# An antibody Fv against the 2Fe-2S ferredoxin of Albugo

A phenylalanine in a loop of the Albugo 2Fe-2S ferredoxin was the centrepiece of this site, surrounded by side chains from both domains of an antibody Fv. All structures and binding outcomes described here were computed; none was measured.

Target sequence: MWHRSVHINFKNPDDTIAQVKAHTGMSILEVAHQNEIELEGACESSMACSTCHVILEDDVYESLEPACEDEEDMLDMAFGLTDTSRLGCQVIVNKEMEGTTVSHLLSEILV

Starting design: VH: EVQLVESGGGLVQPDGSLRLSCAVSGYTSIKVLVMNWIRQAPGKGLEWVASVLPHNITYYNPSVKGRITISRDDSKNTFYLQMNSLRAEDTAVYYCARGVLVLGGLVFVVWGQGTLVTVSS VL: DIQLTQSPSSLSASVGDRVTITCRASQSISKKSPKNSNWYQQKPGKAPKLLIYAGDKLLSGVPSRFSGSGSGTDFTLTISSLQPEDFATYYCQQQYKKLLTFGQGTKVEIK

Predicted structure:
């Protein structure tokens, strides 16, 4: 069973919710971009910046492999860190994420 | 276009309390804003005090943590700074400022005019 | 913790002079030596205003005589030809993790 999708709720900075269909194996950043969610990703999943910072629910966060040292270092440059923060380019959709909410902050690189 | 107006400053005794307000105009929803308080003691430099972000995430300068609370009221387009147990070193002009998350961190792009808080016996 | 030290603390200069102000961070926020310093101008009795963000990016509406440079721990603000309206105090600022820090300021006065 390698071709599955789940529904993920993106919570925008204004607290509005956009439910999207996400294929397992995609990153949260890829899902956001495919569905026109305003999640920035200046480094295109290369883990060279913190612009794809997302906030996960406790149960999903605890179910993931812990962030590696490079991700932790990049998160340290993100303002708005929480105990369940990850880089969206590093979070891979799986079927246990059905119905989960992923929150994000608006990042503007072109100020 | 975007304007920030602080109010609520004044003279207060040590150990007293004061609530500052920052009224925001030029936006339809302040929920998306990163709002900040920065203070400046007379003749001194700038010091960051507190920030509130979307989803009500808050951060504080360790020097004021436990005595100061930042909050917002989205229905009034207003941000607040509640200051308790005030000390002489809290005497300063308090600015509210809109922050923007850029590559490399938070930067303060729009500032209010400031409101003076004086703590003296 | 990051401390920002500006040099000089004050200077006297004439209209037309080239002015250089430095900001030294006690450490870089990452070993990639990012361009993470912002610069503000403040005139007496007025709020600060942003001039330079992200090390070297000039805010729209700021005169081109202002420029920023540097990365990692050493940052510079340059005014190529000082004008009467440039006599003010200048601050550098950075964000790291949950902390925001300003330099102590550099006062630029008329000679």

Numbering is sequential along each chain. Binder residues are marked VH or VL, and unmarked residues belong to the target. Initially, VH CDR-H2, VH CDR-H3 and VL CDR-L3 enclosed that phenylalanine, Phe79. VH also covered Pro13 to Asp15, while VL reached Asp76 and Met77.

## VH p.Val32Leu + p.Tyr59Ser + p.Val102Leu

VH Val32 lay against Pro13 and Asp14, and VH Val102 grazed Glu108. VH Tyr59 rested on Phe79 and Gly80 and hydrogen-bonded to the Gly80 and Leu81 backbone. Predicted binding was essentially unchanged, and the starting design stayed. VH Leu32 kept the valine's contacts, VH Leu102 brushed Leu110, and VH Ser59 retained only Phe79, suggesting that the tyrosine's bonds were dispensable here.

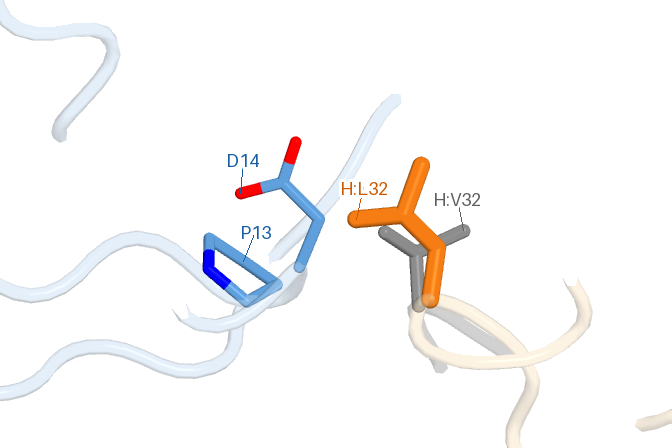
VH p.Val32Leu beside Pro13 and Asp14, with the old side chain gray, the new one orange and target residues blue. The close-ups each come from a single predicted structure, whose polar contacts are dashed; the text counts only contacts that most of the models share.

## VH p.Ser51Phe + p.His55Met + p.Leu101Ala

VH Ser51 and VH Leu101 both touched Phe79, and the latter's backbone paired with Glu108. VH His55 contacted Lys11, Pro13 and Ser103 and hydrogen-bonded to Asp15 and the His104 backbone. The candidate ranked far worse. No reliable pose emerged, so crowding at Phe79 and the removal of the histidine's bonds were only possible causes.

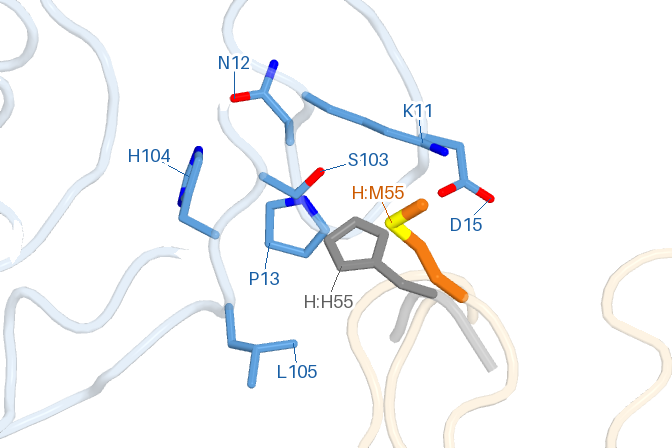
VH p.His55Met, laid onto the earlier design's pose, near Pro13, Asp15 and His104.

## VH p.Pro54Met + p.Val102Lys

In CDR-H2, VH Pro54 sat against Pro13 and Leu105; VH Val102 scarcely met Glu108. Predicted affinity decreased. VH Met54 additionally reached Leu106, and VH Lys102 bonded to the Glu108 backbone. These gains did not explain the decline, though a long side chain may have suited the proline's place poorly.

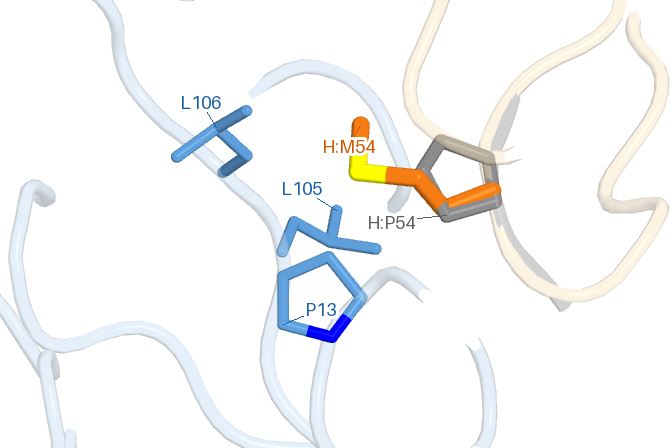
VH p.Pro54Met with Pro13, Leu105 and Leu106.

## VH p.Val100Ala + VL p.Pro34Ser + VL p.Lys97Arg

VH Val100 skimmed Glu108, and VL Pro34 had no lasting target contact. In CDR-L3, VL Lys97 lay against Asp76, with a hydrogen bond between their backbones. The edits were predicted to strengthen binding and were carried forward. VL Arg97 added a salt bridge to Asp76, and VH Leu101 gained a backbone bond to Ser107. VH Ala100 and VL Ser34 made little or no contact. Arginine pairs well with carboxylates, but its contribution was not isolated.

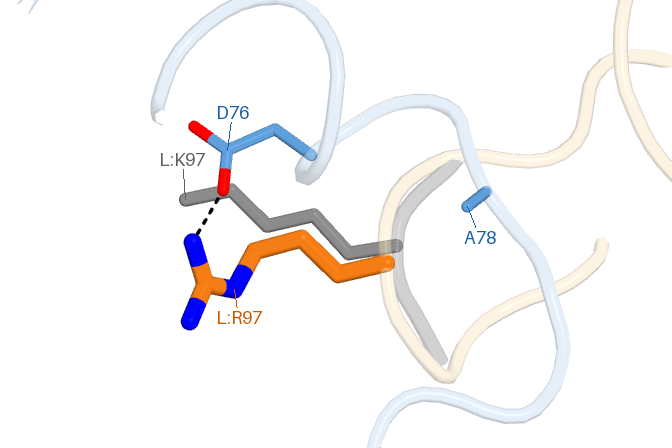
VL p.Lys97Arg beside Asp76 and Ala78.

## VH p.Val32Arg + p.His55Ser

VH Val32 covered Pro13 and Asp14, while VH His55 bonded to Asp15 and His104. Predicted binding was greatly reduced. VH Arg32 found a salt bridge with Glu38, but VH Ser55 no longer engaged the target, and other CDR-H2 contacts with Phe79, Gly80 and Leu105 disappeared. The histidine may have been holding that loop in place.

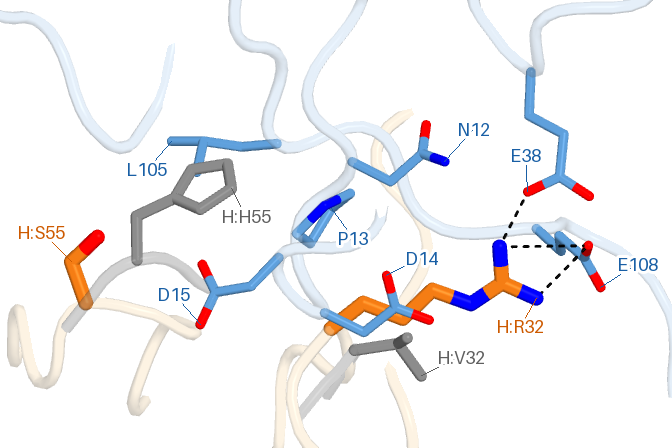
VH p.Val32Arg + p.His55Ser with Pro13, Asp14, Asp15 and Glu38.

## VH p.Pro54Ile + p.Tyr59Ser

VH Pro54 touched Pro13 and Leu105; VH Tyr59 met Phe79 and Gly80 and bonded to the Leu81 backbone. This pair ranked far worse than the best design so far, and its pose was too uncertain to interpret. The serine had been tolerated earlier, so suspicion fell on the bulky, branched isoleucine or on the combination.

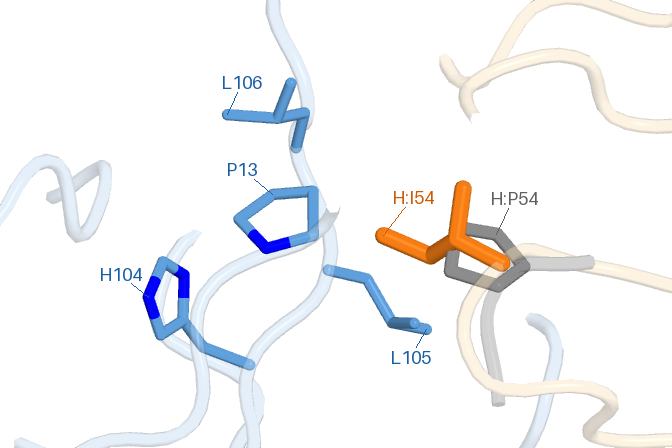
VH p.Pro54Ile near Pro13 and Leu105.

## VH p.Leu53Ile + p.Ile57Thr + p.Val107Tyr

VH Leu53 adjoined Phe79. VH Ile57 lightly touched Ile55, Gly80, Thr82 and Leu105, and VH Val107 grazed Leu110. The changes were predicted to weaken binding. VH Ile53 kept Phe79 and added Leu105, but VH Thr57 and VH Tyr107 had no stable contacts. VH His55 also lost its bond to His104, perhaps because CDR-H2 had shifted.

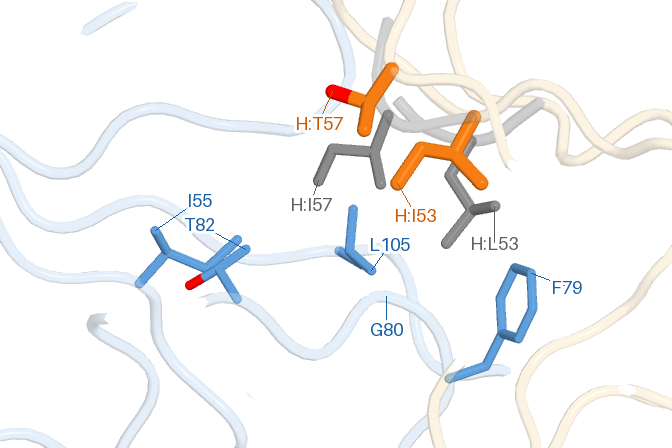
VH p.Leu53Ile + p.Ile57Thr among Phe79, Thr82 and Leu105.

## VH p.His55Gln + VL p.Lys32Trp + VL p.Leu59Ile

VH His55 bonded to Asp15 and His104, VL Lys32 leaned on Ala48, and VL Leu59 brushed Leu110. Predicted affinity decreased sharply. VL Trp32 added Met74 and VL Ile59 changed little, while VH Gln55 touched Leu105 without making either hydrogen bond. Even a polar substitute apparently could not reproduce the imidazole's geometry.

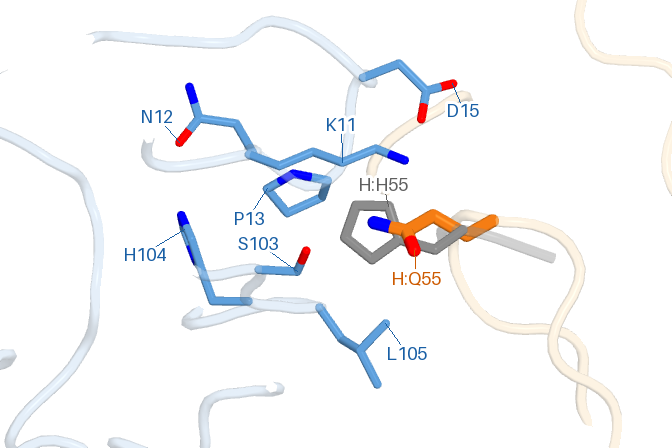
VH p.His55Gln near Asp15, His104 and Leu105.

## VH p.Tyr59His + VL p.Ser33Phe

VH Tyr59 lay on Phe79 and Gly80 and bonded to the Leu81 backbone; VL Ser33 had no regular partner on the target. The candidate ranked better and became the best design so far. VH His59 preserved those interactions with a smaller ring, VL Phe33 made no lasting contact, and some packing on Leu110 was lost. The contacts left the gain unexplained.

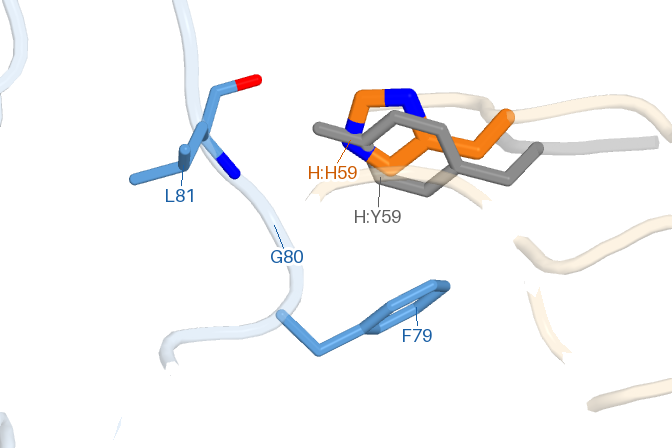
VH p.Tyr59His against Phe79, Gly80 and Leu81.

## VH p.Lys31Arg + p.Pro54Asp + p.Val109Pro

VH Lys31 touched Asp14, VH Pro54 met Pro13 and Leu105, and VH Val109 skimmed Leu110. Predicted binding was reduced. VH Arg31 formed a salt bridge with Asp15, VH Asp54 bonded to the Leu106 backbone, and VH Pro109 settled on Leu110, although VH Leu103 lost its backbone bond to Ser50. Placing a charge between nonpolar residues may have cost more than the new contacts returned.

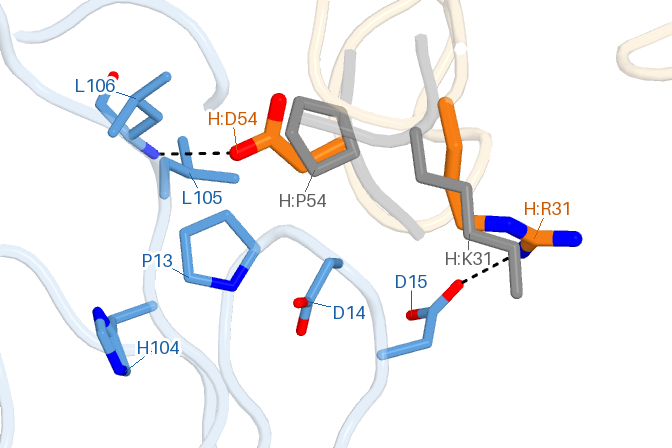
VH p.Pro54Asp + p.Lys31Arg with Pro13, Asp15, Leu105 and Leu106.

## VH p.Ile57Gln + VL p.Tyr53Ile

VH Ile57 rested on Thr82, and the framework residue VL Tyr53 now lacked a steady contact. Predicted affinity hardly moved, so neither edit was kept. VH Gln57 still reached Thr82 and VL Ile53 met Leu110, while VH His59 lost its bond to Leu81. Gains and losses may have cancelled.

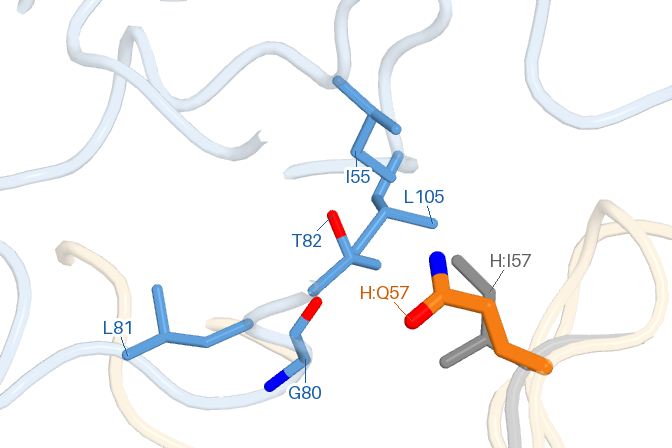
VH p.Ile57Gln near Thr82 and Leu105.

## VH p.Ile57Thr + VL p.Leu100Ile

VH Ile57 contacted Thr82, and VL Leu100 flanked Phe79. The candidate ranked worse. VL Ile100 stayed on Phe79, but VH Thr57 again failed to engage the target. Threonine was probably too short where isoleucine and glutamine could reach, although the VL edit may have contributed.

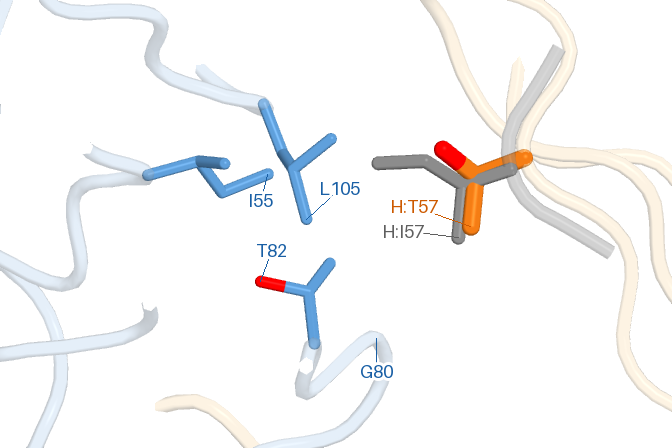
VH p.Ile57Thr near Gly80 and Thr82.

## VL p.Gln95Trp + p.Tyr96Lys + p.Lys98Trp

In CDR-L3, VL Gln95 touched Phe79 and bonded to the Met77 backbone, VL Tyr96 bonded to Asp76, and VL Lys98 grazed Phe79 and Leu81. Together the edits were predicted to weaken binding severely. VL Trp95 covered Met77 to Phe79 and VL Trp98 met Leu81, but the bonds to Met77 and Asp76 vanished, as did VH bonds to Ser50, Phe79 and Leu81. The large rings probably crowded the Phe79 loop.

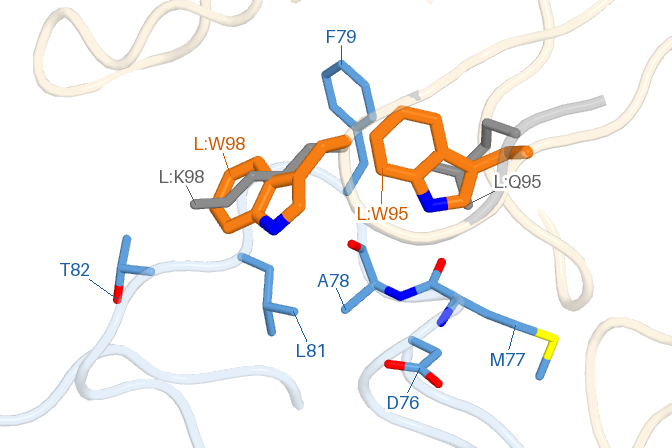
VL p.Gln95Trp + p.Lys98Trp around Met77, Phe79 and Leu81.

## VH p.Gly104Gln + VL p.Tyr53Leu

VH Gly104 shared a backbone hydrogen bond with Phe79, while VL Tyr53 made no consistent contact. Predicted binding was about the same, and the edits were dropped. VH Gln104 lost the bond, but VL Leu53 reached Leu110, and VH Arg98 and VH Leu101 engaged Glu108, possibly compensating.

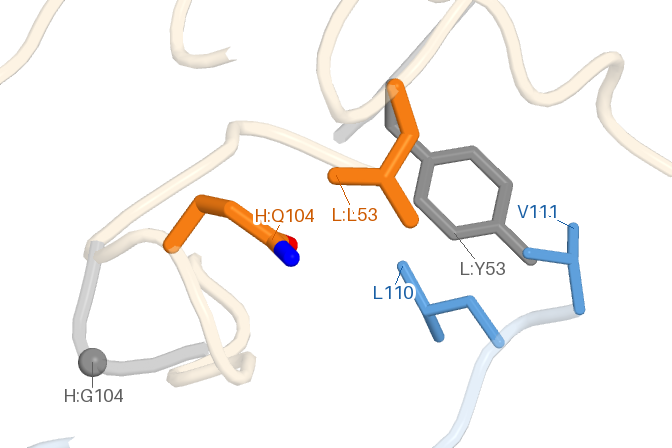
VH p.Gly104Gln + VL p.Tyr53Leu with Leu110 and Val111, the old binder laid onto the new pose.

## VL p.Tyr96His + p.Lys98Leu

VL Tyr96 hydrogen-bonded to Asp76, and VL Lys98 only brushed Phe79 and Leu81. This candidate ranked roughly level with the best design so far and did not replace it. VL His96 barely reached Asp76, whereas VL Leu98 lay against Leu81. Nonpolar packing may have offset the lost bond.

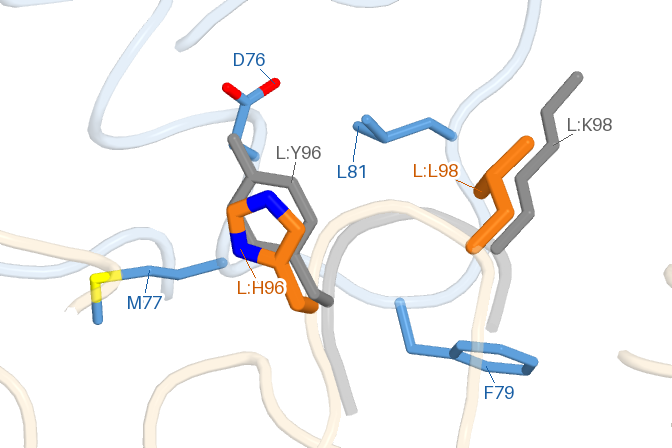
VL p.Lys98Leu + p.Tyr96His beside Asp76 and Leu81.

## VH p.Tyr27Leu + VL p.Lys98Asn

VH Tyr27 in CDR-H1 had no lasting target contact, and VL Lys98 skirted Phe79 and Leu81. Predicted binding was improved, and both edits were adopted. VL Asn98 touched Leu81 and bonded to the Gly80 and Leu81 backbone, which plausibly suited its short amide. VH Leu27 made no steady contact, but an indirect effect remained possible: nearby VH Lys31 gained a bond to Asp14, and VH Arg98 formed a salt bridge with Glu108.

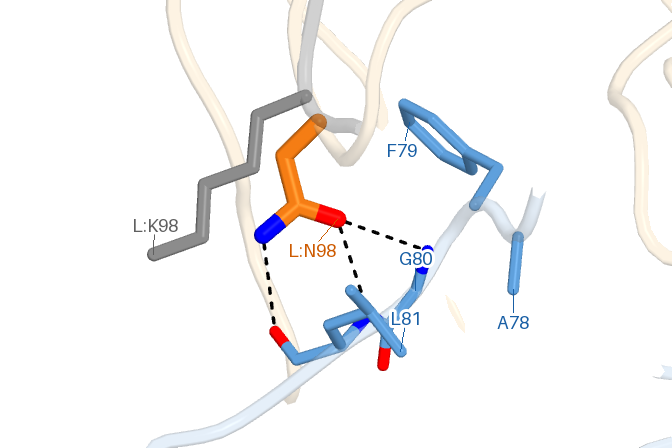
VL p.Lys98Asn against Gly80 and Leu81.

## VH p.Pro54Ala + VL p.Arg97Lys

VH Pro54 touched Pro13 and Leu105; VL Arg97 now formed salt bridges with Glu72 and Asp76 and contacted Leu81. Predicted affinity was little changed, and the edits were not retained. VH Ala54 kept only Pro13, and VL Lys97 held Asp76 without either salt bridge. A small residue thus seemed acceptable in place of the proline, and the salt bridges appeared nonessential.

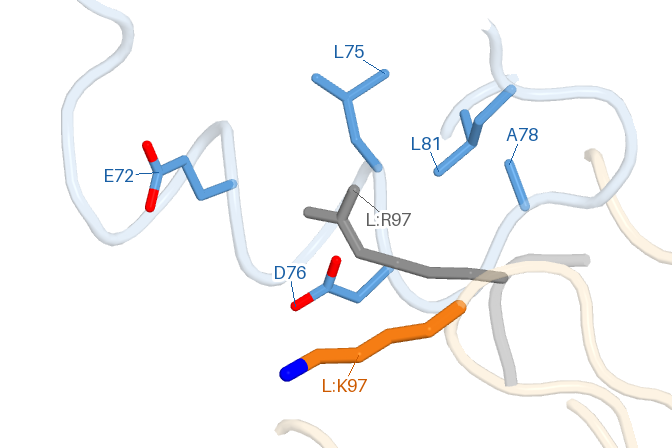
VL p.Arg97Lys near Glu72, Asp76 and Leu81.

## The final design

The overall best ranked far better than the start and had a confidently predicted interface. It carried VH p.Tyr27Leu + p.Tyr59His + p.Val100Ala and VL p.Ser33Phe + p.Pro34Ser + p.Lys97Arg + p.Lys98Asn.

Final sequence: VH: EVQLVESGGGLVQPDGSLRLSCAVSGLTSIKVLVMNWIRQAPGKGLEWVASVLPHNITHYNPSVKGRITISRDDSKNTFYLQMNSLRAEDTAVYYCARGALVLGGLVFVVWGQGTLVTVSS VL: DIQLTQSPSSLSASVGDRVTITCRASQSISKKFSKNSNWYQQKPGKAPKLLIYAGDKLLSGVPSRFSGSGSGTDFTLTISSLQPEDFATYYCQQQYRNLLTFGQGTKVEIK

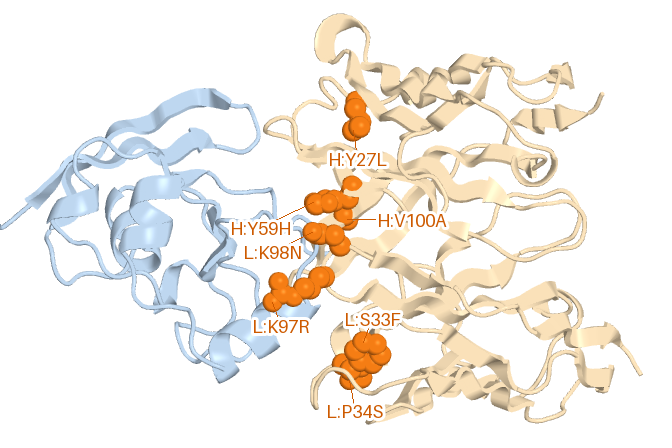
The final complex, target pale blue and binder pale orange, with side chains that differ from the start as orange spheres.

## What this target wants from a binder

The predictions favored enclosing Phe79 with leucines (VH Leu53, VH Leu101, VH Leu106 and VL Leu100), alongside a small VH Ser51. The surrounding target backbone suited polar partners: VL Gln95, VL Asn98 and VH His59. VL Arg97 complemented Glu72 and Asp76, though lysine was tolerated.

On the Pro13 side, the predictions favored VH His55 for bonding to Asp15 and His104, a compact residue at VH position 54, and enough length at VH position 57 to reach Thr82.

Although edits were always tested in groups, the predictions argued against replacing VH His55, putting bulk or charge at VH position 54, and crowding Phe79 with large rings. Extra contacts alone did not reliably raise predicted affinity.